Shaping a minibinder against a Streptomyces AfsR/SARP family regulator

The target, an AfsR/SARP family transcriptional regulator or one domain of it: MRLHALEAIGRHHRHHGRLCMALTYAMTAAEAEPLRESAHRDITAVHLAEGNATEALRHFASYRHRPRRELGLAPSTEYRRLLAPYLSHPSDTR

The starting binder, 79 residues long: GLLERMRRLLRKVRRAIREVRTEREARKAADEVWADFQKLKRRIREAGSLTPKQKEVFRQVKQAIIKLDVILIKLADAS

The predicted pose of the binder on its target:
Amino acid sequence: MRLHALEAIGRHHRHHGRLCMALTYAMTAAEAEPLRESAHRDITAVHLAEGNATEALRHFASYRHRPRRELGLAPSTEYRRLLAPYLSHPSDTR
Amino acid sequence: GLLERMRRLLRKVRRAIREVRTEREARKAADEVWADFQKLKRRIREAGSLTPKQKEVFRQVKQAIIKLDVILIKLADAS
């Protein structure tokens, strides 16, 4: 199954509230291509939909350092936008 | 017990929040905390349910972990 198909199916499940299936497809895509940011954004989106902010932020922190450090690339503005409530809000200081 | 394990992790995370100054320090602390958090979640599953006090302290642990990861991300952005 091609990566674009995996991602499309996963997003379909997420939009219909089938979050376990959505996570399975997103993780499969990320395992096949670990530097594929879109797969990691989908994993993060599922965690956020589940109310699991700890998992969402941990996934972003892990992805941005491990695969991006090897290539020197910053995460996209699209990925950061998913986490904007946590990254740009003054209340994150306390 | 389980409550004491939660409190111990909370103190560890809060100490890290106060003490880390570099991306490398924050990454090391966040990784250690994450491993401890996974162990704690397994013990919570084994317990089956939490008392109201345990739920409140666990919420505080989760919020502290979020804060530590945000610090890590911000330090990485500055580097």
């Amino acid at each position: 199954m091609r990566l674009h198909a995996l991602e499309a199916i996963g997003r379909h499940h997420r939009h219909h509230g089938r979050l376990c299936m959505a996570l399975t497809y997103a993780m499969t895509a990320a395992e096949a291509e670990p530097l594929r940011e879109s797969a990691h954004r989908d994993i993060t989106a599922v965690h956020l939909a589940e109310g699991n902010a700890t998992e969402a932020l941990r996934h972003f922190a892990s992805y941005r350092h491990r695969p991006r450090r090897e290539l020197g690339l910053a995460p996209s503005t699209e990925y950061r936008r998913l986490l904007a409530p946590y990254l740009s809000h003054p209340s994150d200081t306390r | 017990g389980l409550l004491e394990r939660m409190r111990r992790l909370l103190r560890k995370v809060r100490r890290a929040i106060r003490e880390v100054r570099t991306e490398r320090e924050a990454r090391k602390a966040a990784d250690e905390v994450w491993a401890d958090f996974q162990k704690l979640k397994r013990r919570i599953r084994e317990a089956g349910s939490l008392t109201p006090k345990q739920k409140e302290v666990f919420r505080q642990v989760k919020q502290a972990i979020i804060k530590l990861d945000v610090i890590l991300i911000k330090l990485a952005d500055a580097s």

The site is mostly helical. The target's Ala53, Thr54, Leu57, Phe60, Ala61, Tyr86 and Leu87 offer a largely nonpolar surface, accompanied by charged Glu55, Arg58, Arg64 and Arg80. The binder meets it with helices 2 and 3.

All structures and binding outcomes here are computed predictions, not measurements. Each trial makes swaps in the best binder so far, called the reference.

Tighter or looser binding after Phe37→Leu + Ile73→Met? Much looser, by prediction, with no dependable pose. Phe37 on helix 2 only grazes the target's Thr54, but Ile73 on helix 3 rests against the target's Phe60, Ala61 and Leu87. Flexible methionine may fill that spot less well, though either swap could be responsible.

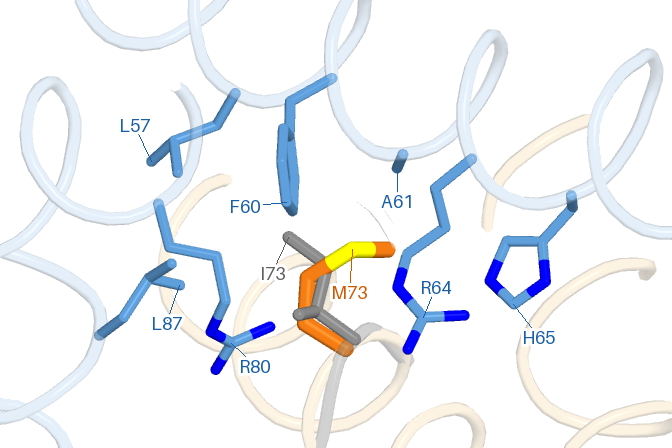
Ile73→Met on the reference's pose near the target's Phe60, Ala61 and Leu87, with the old side chain gray, the new orange and target residues blue. Dashes in these pictures mark polar contacts in a single prediction; the text counts only contacts that most of the models share.

Could Glu23→Arg + Asp77→Glu weaken the interaction? Yes, it likely weakens it greatly, and the complex becomes uncertain. The first swap reverses a helix 2 charge at the fringe, by the target's His65. The second lengthens a helix 3 acid that bridges the target's Arg64 and Arg80. This trial cannot separate them.

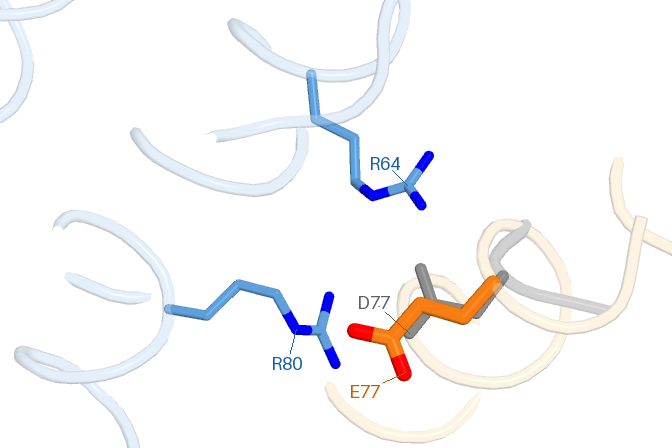
Asp77→Glu on the reference's pose, with the target's Arg64 and Arg80.

Give me a call on Ala64→Asn + Ile66→Val: keep, cut, or indifferent? Keep; predicted binding improves, giving a new reference. On helix 3, position 64 makes no lasting contact either way, while Val66 retains isoleucine's contacts with the target's Ala53, Thr54, Leu57 and Tyr86. The binder's Asp69 now leans on the target's Arg58, so perhaps the smaller side chain lets the helix settle.

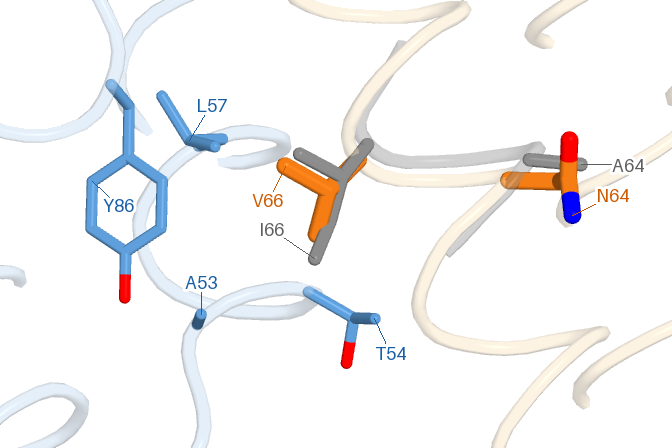
Ile66→Val and Ala64→Asn, with the target's Ala53, Thr54, Leu57 and Tyr86.

Is binding tighter or looser after Asp31→Ser + Val66→Asn + Ile71→Trp + Leu75→Phe? Far looser in the model, which finds no reliable placement. Serine cannot reproduce the salt bridge from helix 2 to the target's Arg58, and asparagine brings a polar amide to valine's mostly greasy seat. Both are plausible costs, whereas Ile71 and Leu75 have no regular target contact to lose.

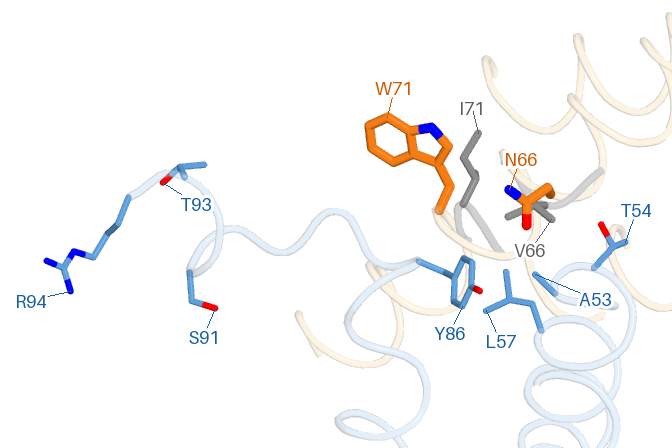
Val66→Asn and Ile71→Trp, with target residues including Ala53, Thr54, Leu57 and Tyr86.

Could Lys41→Arg + Ala76→Tyr weaken the interaction? Yes, the predicted loss is severe and the pose doubtful. Lys41 on helix 2 pairs with the target's Glu55, and arginine preserves that positive charge. Ala76 on helix 3 just brushes the target's Arg64 and Arg69, where a large ring may lack room, although the blame remains unassigned.

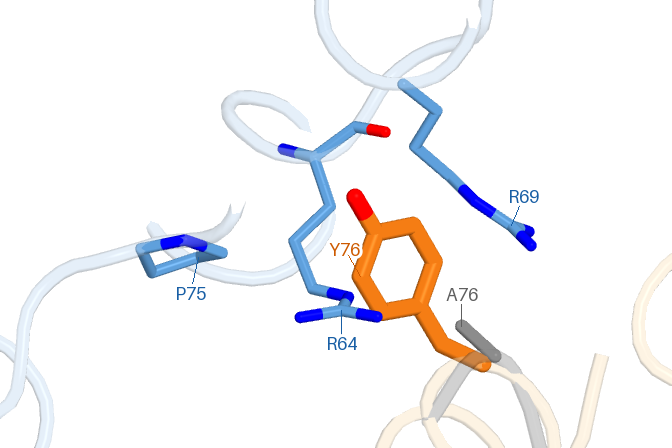
Ala76→Tyr on the reference's pose, with the target's Arg64, Arg69 and Pro75.

Keep, cut, or indifferent on Ile65→Tyr + Val70→Trp? Cut; computed binding worsens sharply, without a credible complex. On helix 3, Ile65 lies against the target's Thr54, and Val70 against the target's Leu57 and Tyr86. Bulky aromatics in places already filled could hold the helices apart.

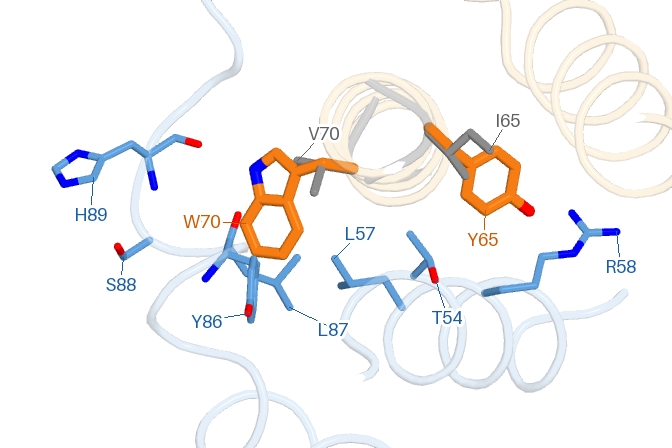
Val70→Trp and Ile65→Tyr on the reference's pose, near the target's Thr54, Leu57 and Tyr86.

Tighter or looser after Glu23→Arg + Leu75→Phe? Predicted to be much looser, with no settled pose. Leu75 has no persistent contact, and Glu23 only skims the target's Arg69. Arginine could be repelled there, and it has now appeared in two losing pairs, but such faint contacts explain little.

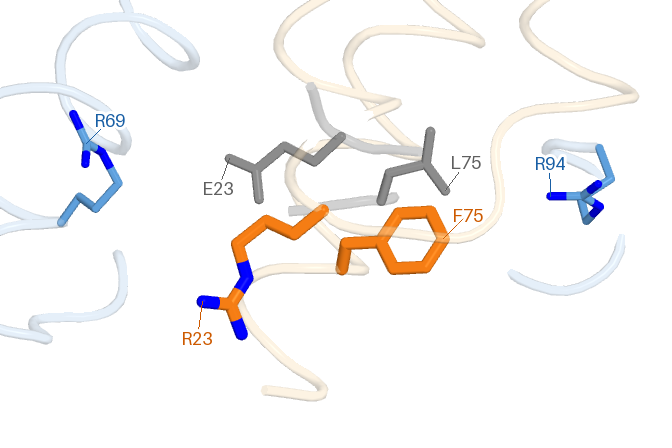
Glu23→Arg and Leu75→Phe, with the target's Arg69 and Arg94.

Could Arg21→His + Phe37→Tyr weaken the interaction? Unlikely; it should strengthen it, and this becomes the reference. Loop position 21 stays clear of the target. Tyr37 presses on the target's Thr54 and hydrogen-bonds to the target's Glu55, which phenylalanine's ring cannot do. The binder's Arg27 gains a hydrogen bond to the target's His65. The binder's Trp34 and Lys62 stop packing against that threonine, though Lys62 gains a backbone hydrogen bond with it. The hydroxyl may help, but it is not tested alone.

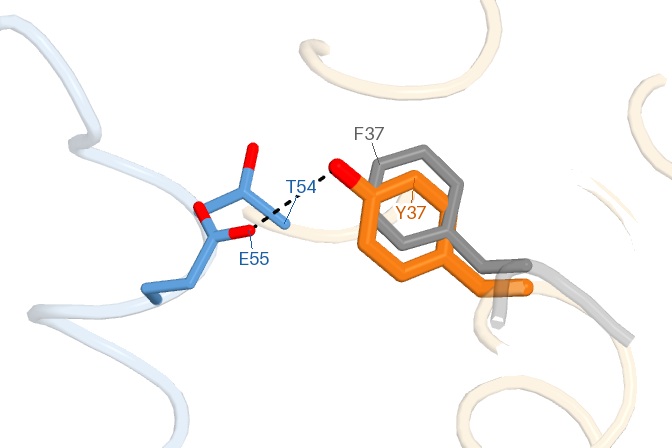
Phe37→Tyr, with the target's Thr54 and Glu55.

What is your call on Arg27→Tyr + Tyr37→Arg + Lys74→Arg + Ser79→Asn? Cut; modelled binding falls steeply and no pose is convincing. Two helix 2 contacts are at stake: Arg27 with the target's His65, and Tyr37 with the target's Thr54 and Glu55. Lys74 and the terminal Ser79 touch only lightly, making the first two swaps the likelier suspects.

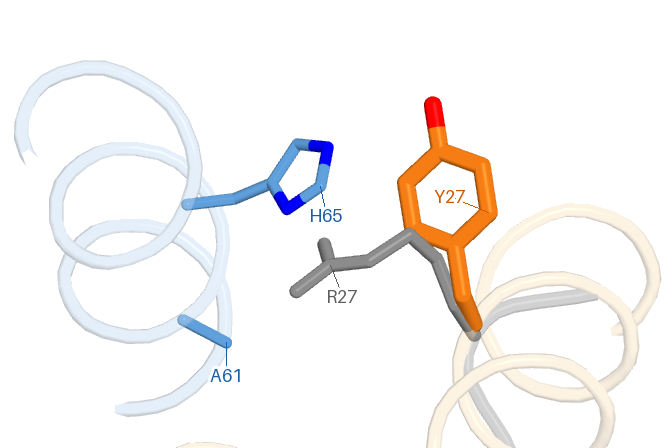
Arg27→Tyr on the reference's pose, with the target's Ala61 and His65.

Tighter or looser binding after Trp34→Glu + Lys74→Val? Far looser, as predicted, with the binder's position unresolved. Trp34 on helix 2 covers the target's Glu55 and Arg58; glutamate gives up that broad ring and sets one acid near another. Valine also shortens helix 3's reach toward the target's Leu87 and His89, so both may contribute.

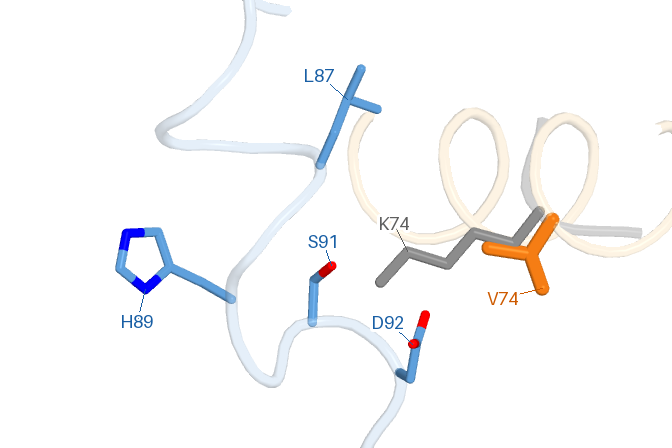
Lys74→Val on the reference's pose, with the target's Leu87, His89, Ser91 and Asp92.

Could Arg27→Tyr + Ile73→Tyr weaken the interaction? Yes, a large loss is expected, and the docking is unreliable. Arginine's hydrogen bond to the target's His65 is again at risk, while tyrosine may be too big for isoleucine's niche by the target's Phe60, Ala61 and Leu87.

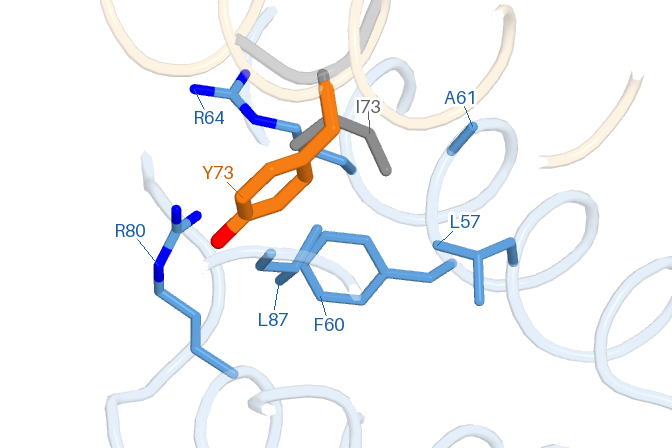
Ile73→Tyr on the reference's pose, near the target's Phe60, Ala61 and Leu87.

Keep, cut, or indifferent on Trp34→Asn + Leu72→Phe? Cut; predicted binding is much worse, with no trustworthy arrangement. Leu72 on helix 3 hardly reaches the target's Ala61. Asparagine, like glutamate earlier, cannot match tryptophan's coverage of the target's Glu55 and Arg58. Since it is neutral, lost surface is a better shared explanation than charge.

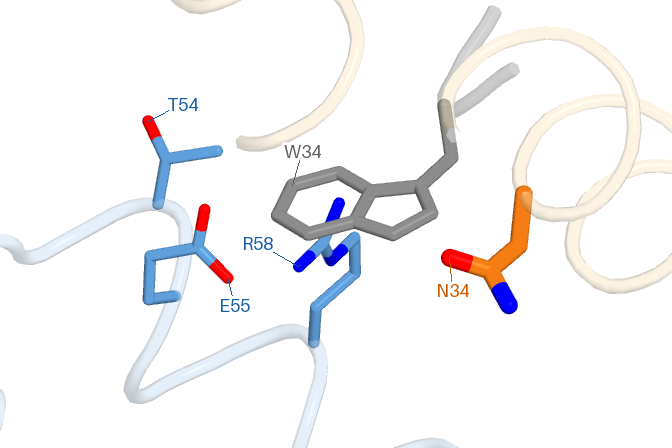
Trp34→Asn, with the target's Thr54, Glu55 and Arg58.

Tighter or looser after Arg27→Ser + Asp31→Asn + Tyr37→Phe + Val66→Ala? Much looser in the calculation, and the pose is uncertain. Each swap trims something: the reach to the target's His65, the charge facing its Arg58, the hydroxyl for its Glu55, and the packing against its Ala53 and Thr54. No single cause can be picked out.

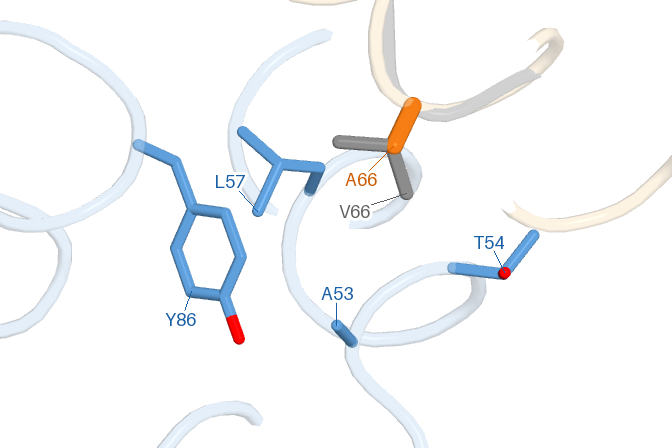
Val66→Ala on the reference's pose, with the target's Ala53, Thr54, Leu57 and Tyr86.

Could Asp69→Leu weaken the interaction? Unlikely; it should strengthen it, and it enters the reference. This helix 3 position surrenders a salt bridge with the target's Arg58, but leucine packs against both that arginine and the target's Leu57. The binder's Trp34 and Lys62 resume packing on the target's Thr54, with Lys62 losing its backbone bond, and the binder's Tyr37 shifts its hydrogen bond from the target's Glu55 to that threonine. This lone swap suggests that extending the nonpolar face outweighs the ion pair.

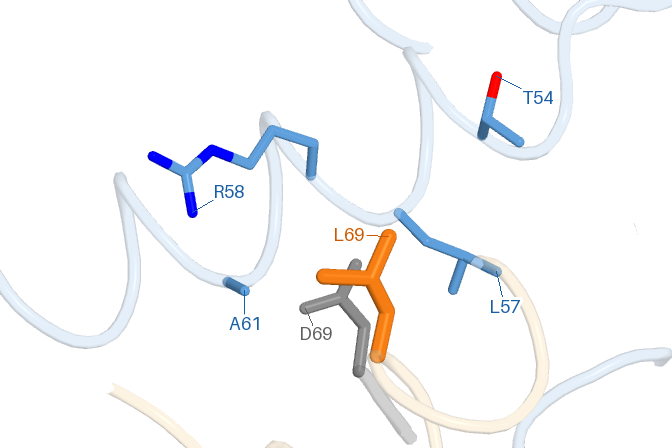
Asp69→Leu, with the target's Thr54, Leu57, Arg58 and Ala61.

Give me a call on Asp31→Gln: keep, cut, or indifferent? Cut; computed binding worsens greatly. Neutral glutamine loses the salt bridge to the target's Arg58 and finds no stable contact instead. A backbone hydrogen bond between the binder's Ala76 and the target's Arg64 also disappears. The charge appears important here, consistent with the earlier serine and asparagine variants.

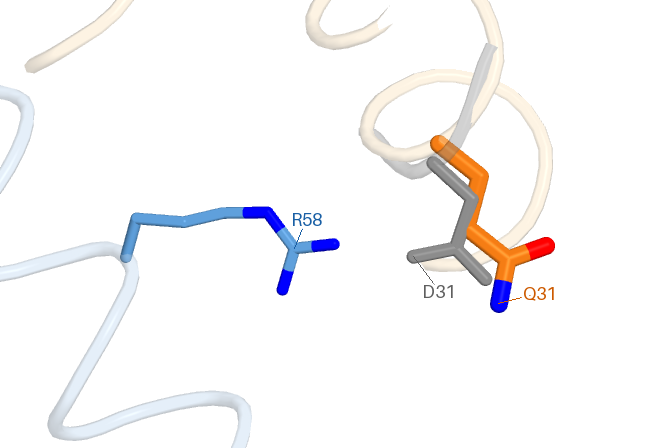
Asp31→Gln, with the target's Arg58.

Tighter or looser binding after Arg18→Lys + Ala30→Ser + Tyr37→Phe + Asp77→Glu? Tighter, by prediction, and all four are carried forward. Position 18 on helix 1 remains out of contact, and position 30 on helix 2 still grazes the target's Arg58. Phe37 trades a hydrogen bond to the target's Thr54 for packing, so the hydroxyl is dispensable here. Glu77 keeps the salt bridge to the target's Arg80 and now packs against its Arg64. Credit cannot be divided, but these last two swaps both appeared in losing combinations: a failed group does not condemn every member.

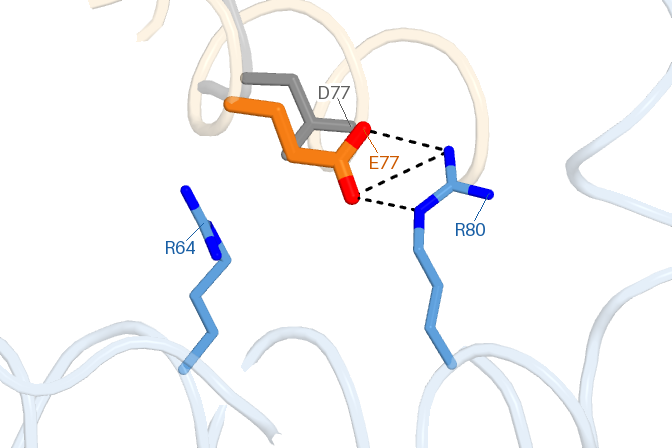
Asp77→Glu, with the target's Arg64 and Arg80.

Could Leu72→Met + Ile73→Glu weaken the interaction? Yes, it is expected to weaken it badly, leaving no dependable pose. Leu72 makes only glancing contact with the target's Ala61, whereas glutamate at 73 would face the target's nonpolar Phe60, Ala61 and Leu87. Methionine, tyrosine and glutamate all fare poorly there, suggesting a need for isoleucine's shape, though each comes with another swap.

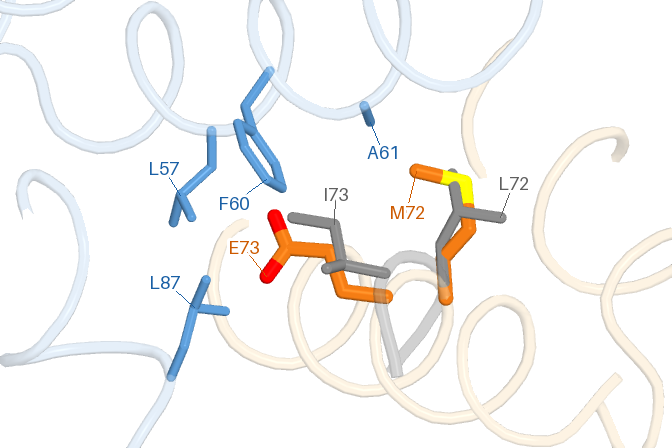
Ile73→Glu and Leu72→Met on the reference's pose, with the target's Leu57, Phe60, Ala61 and Leu87.

The best design carries Arg18→Lys + Arg21→His + Ala30→Ser + Ala64→Asn + Ile66→Val + Asp69→Leu + Asp77→Glu, with position 37 back at phenylalanine. Its interface is confidently modelled, and it is predicted to bind far better than the start.

Its sequence: GLLERMRRLLRKVRRAIKEVHTEREARKASDEVWADFQKLKRRIREAGSLTPKQKEVFRQVKQNIVKLLVILIKLAEAS

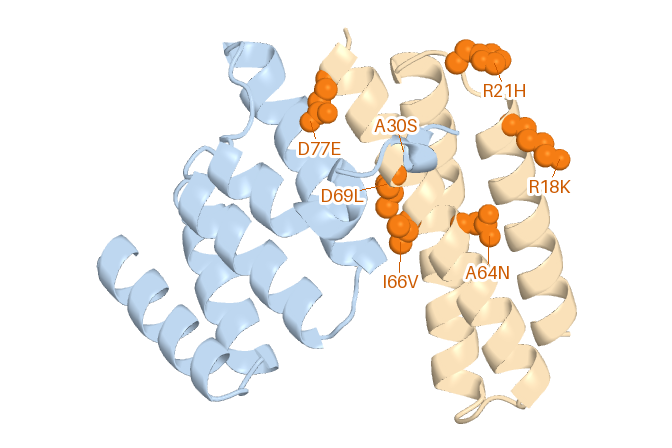
The final complex, with the target pale blue, the binder pale orange and side chains that differ from the start as orange spheres.

So what does this target want? The predictions favor an aliphatic face on the binder's helix 3, with Ile65, Val66, Leu69, Val70 and Ile73 covering the target from Ala53 and Thr54 across Leu57 to Phe60, Tyr86 and Leu87. On helix 2 they favor broad Trp34 over the target's Glu55 and Arg58, and phenylalanine or tyrosine at 37 beside the target's Thr54.

Around that core they favor matched polar partners: the binder's Asp31 for the target's Arg58, Lys41 for its Glu55, an acid at 77 for its Arg80, Arg27 for its His65, and Lys74 for the backbone of its Leu87 and His89. The clearest evidence, from single swaps, supports leucine at binder position 69 and a retained acid at 31. More tentatively, the predictions argue against crowding helix 3's contact face with aromatics, putting polar groups at 66 or 73, shrinking Trp34, or placing arginine at 23.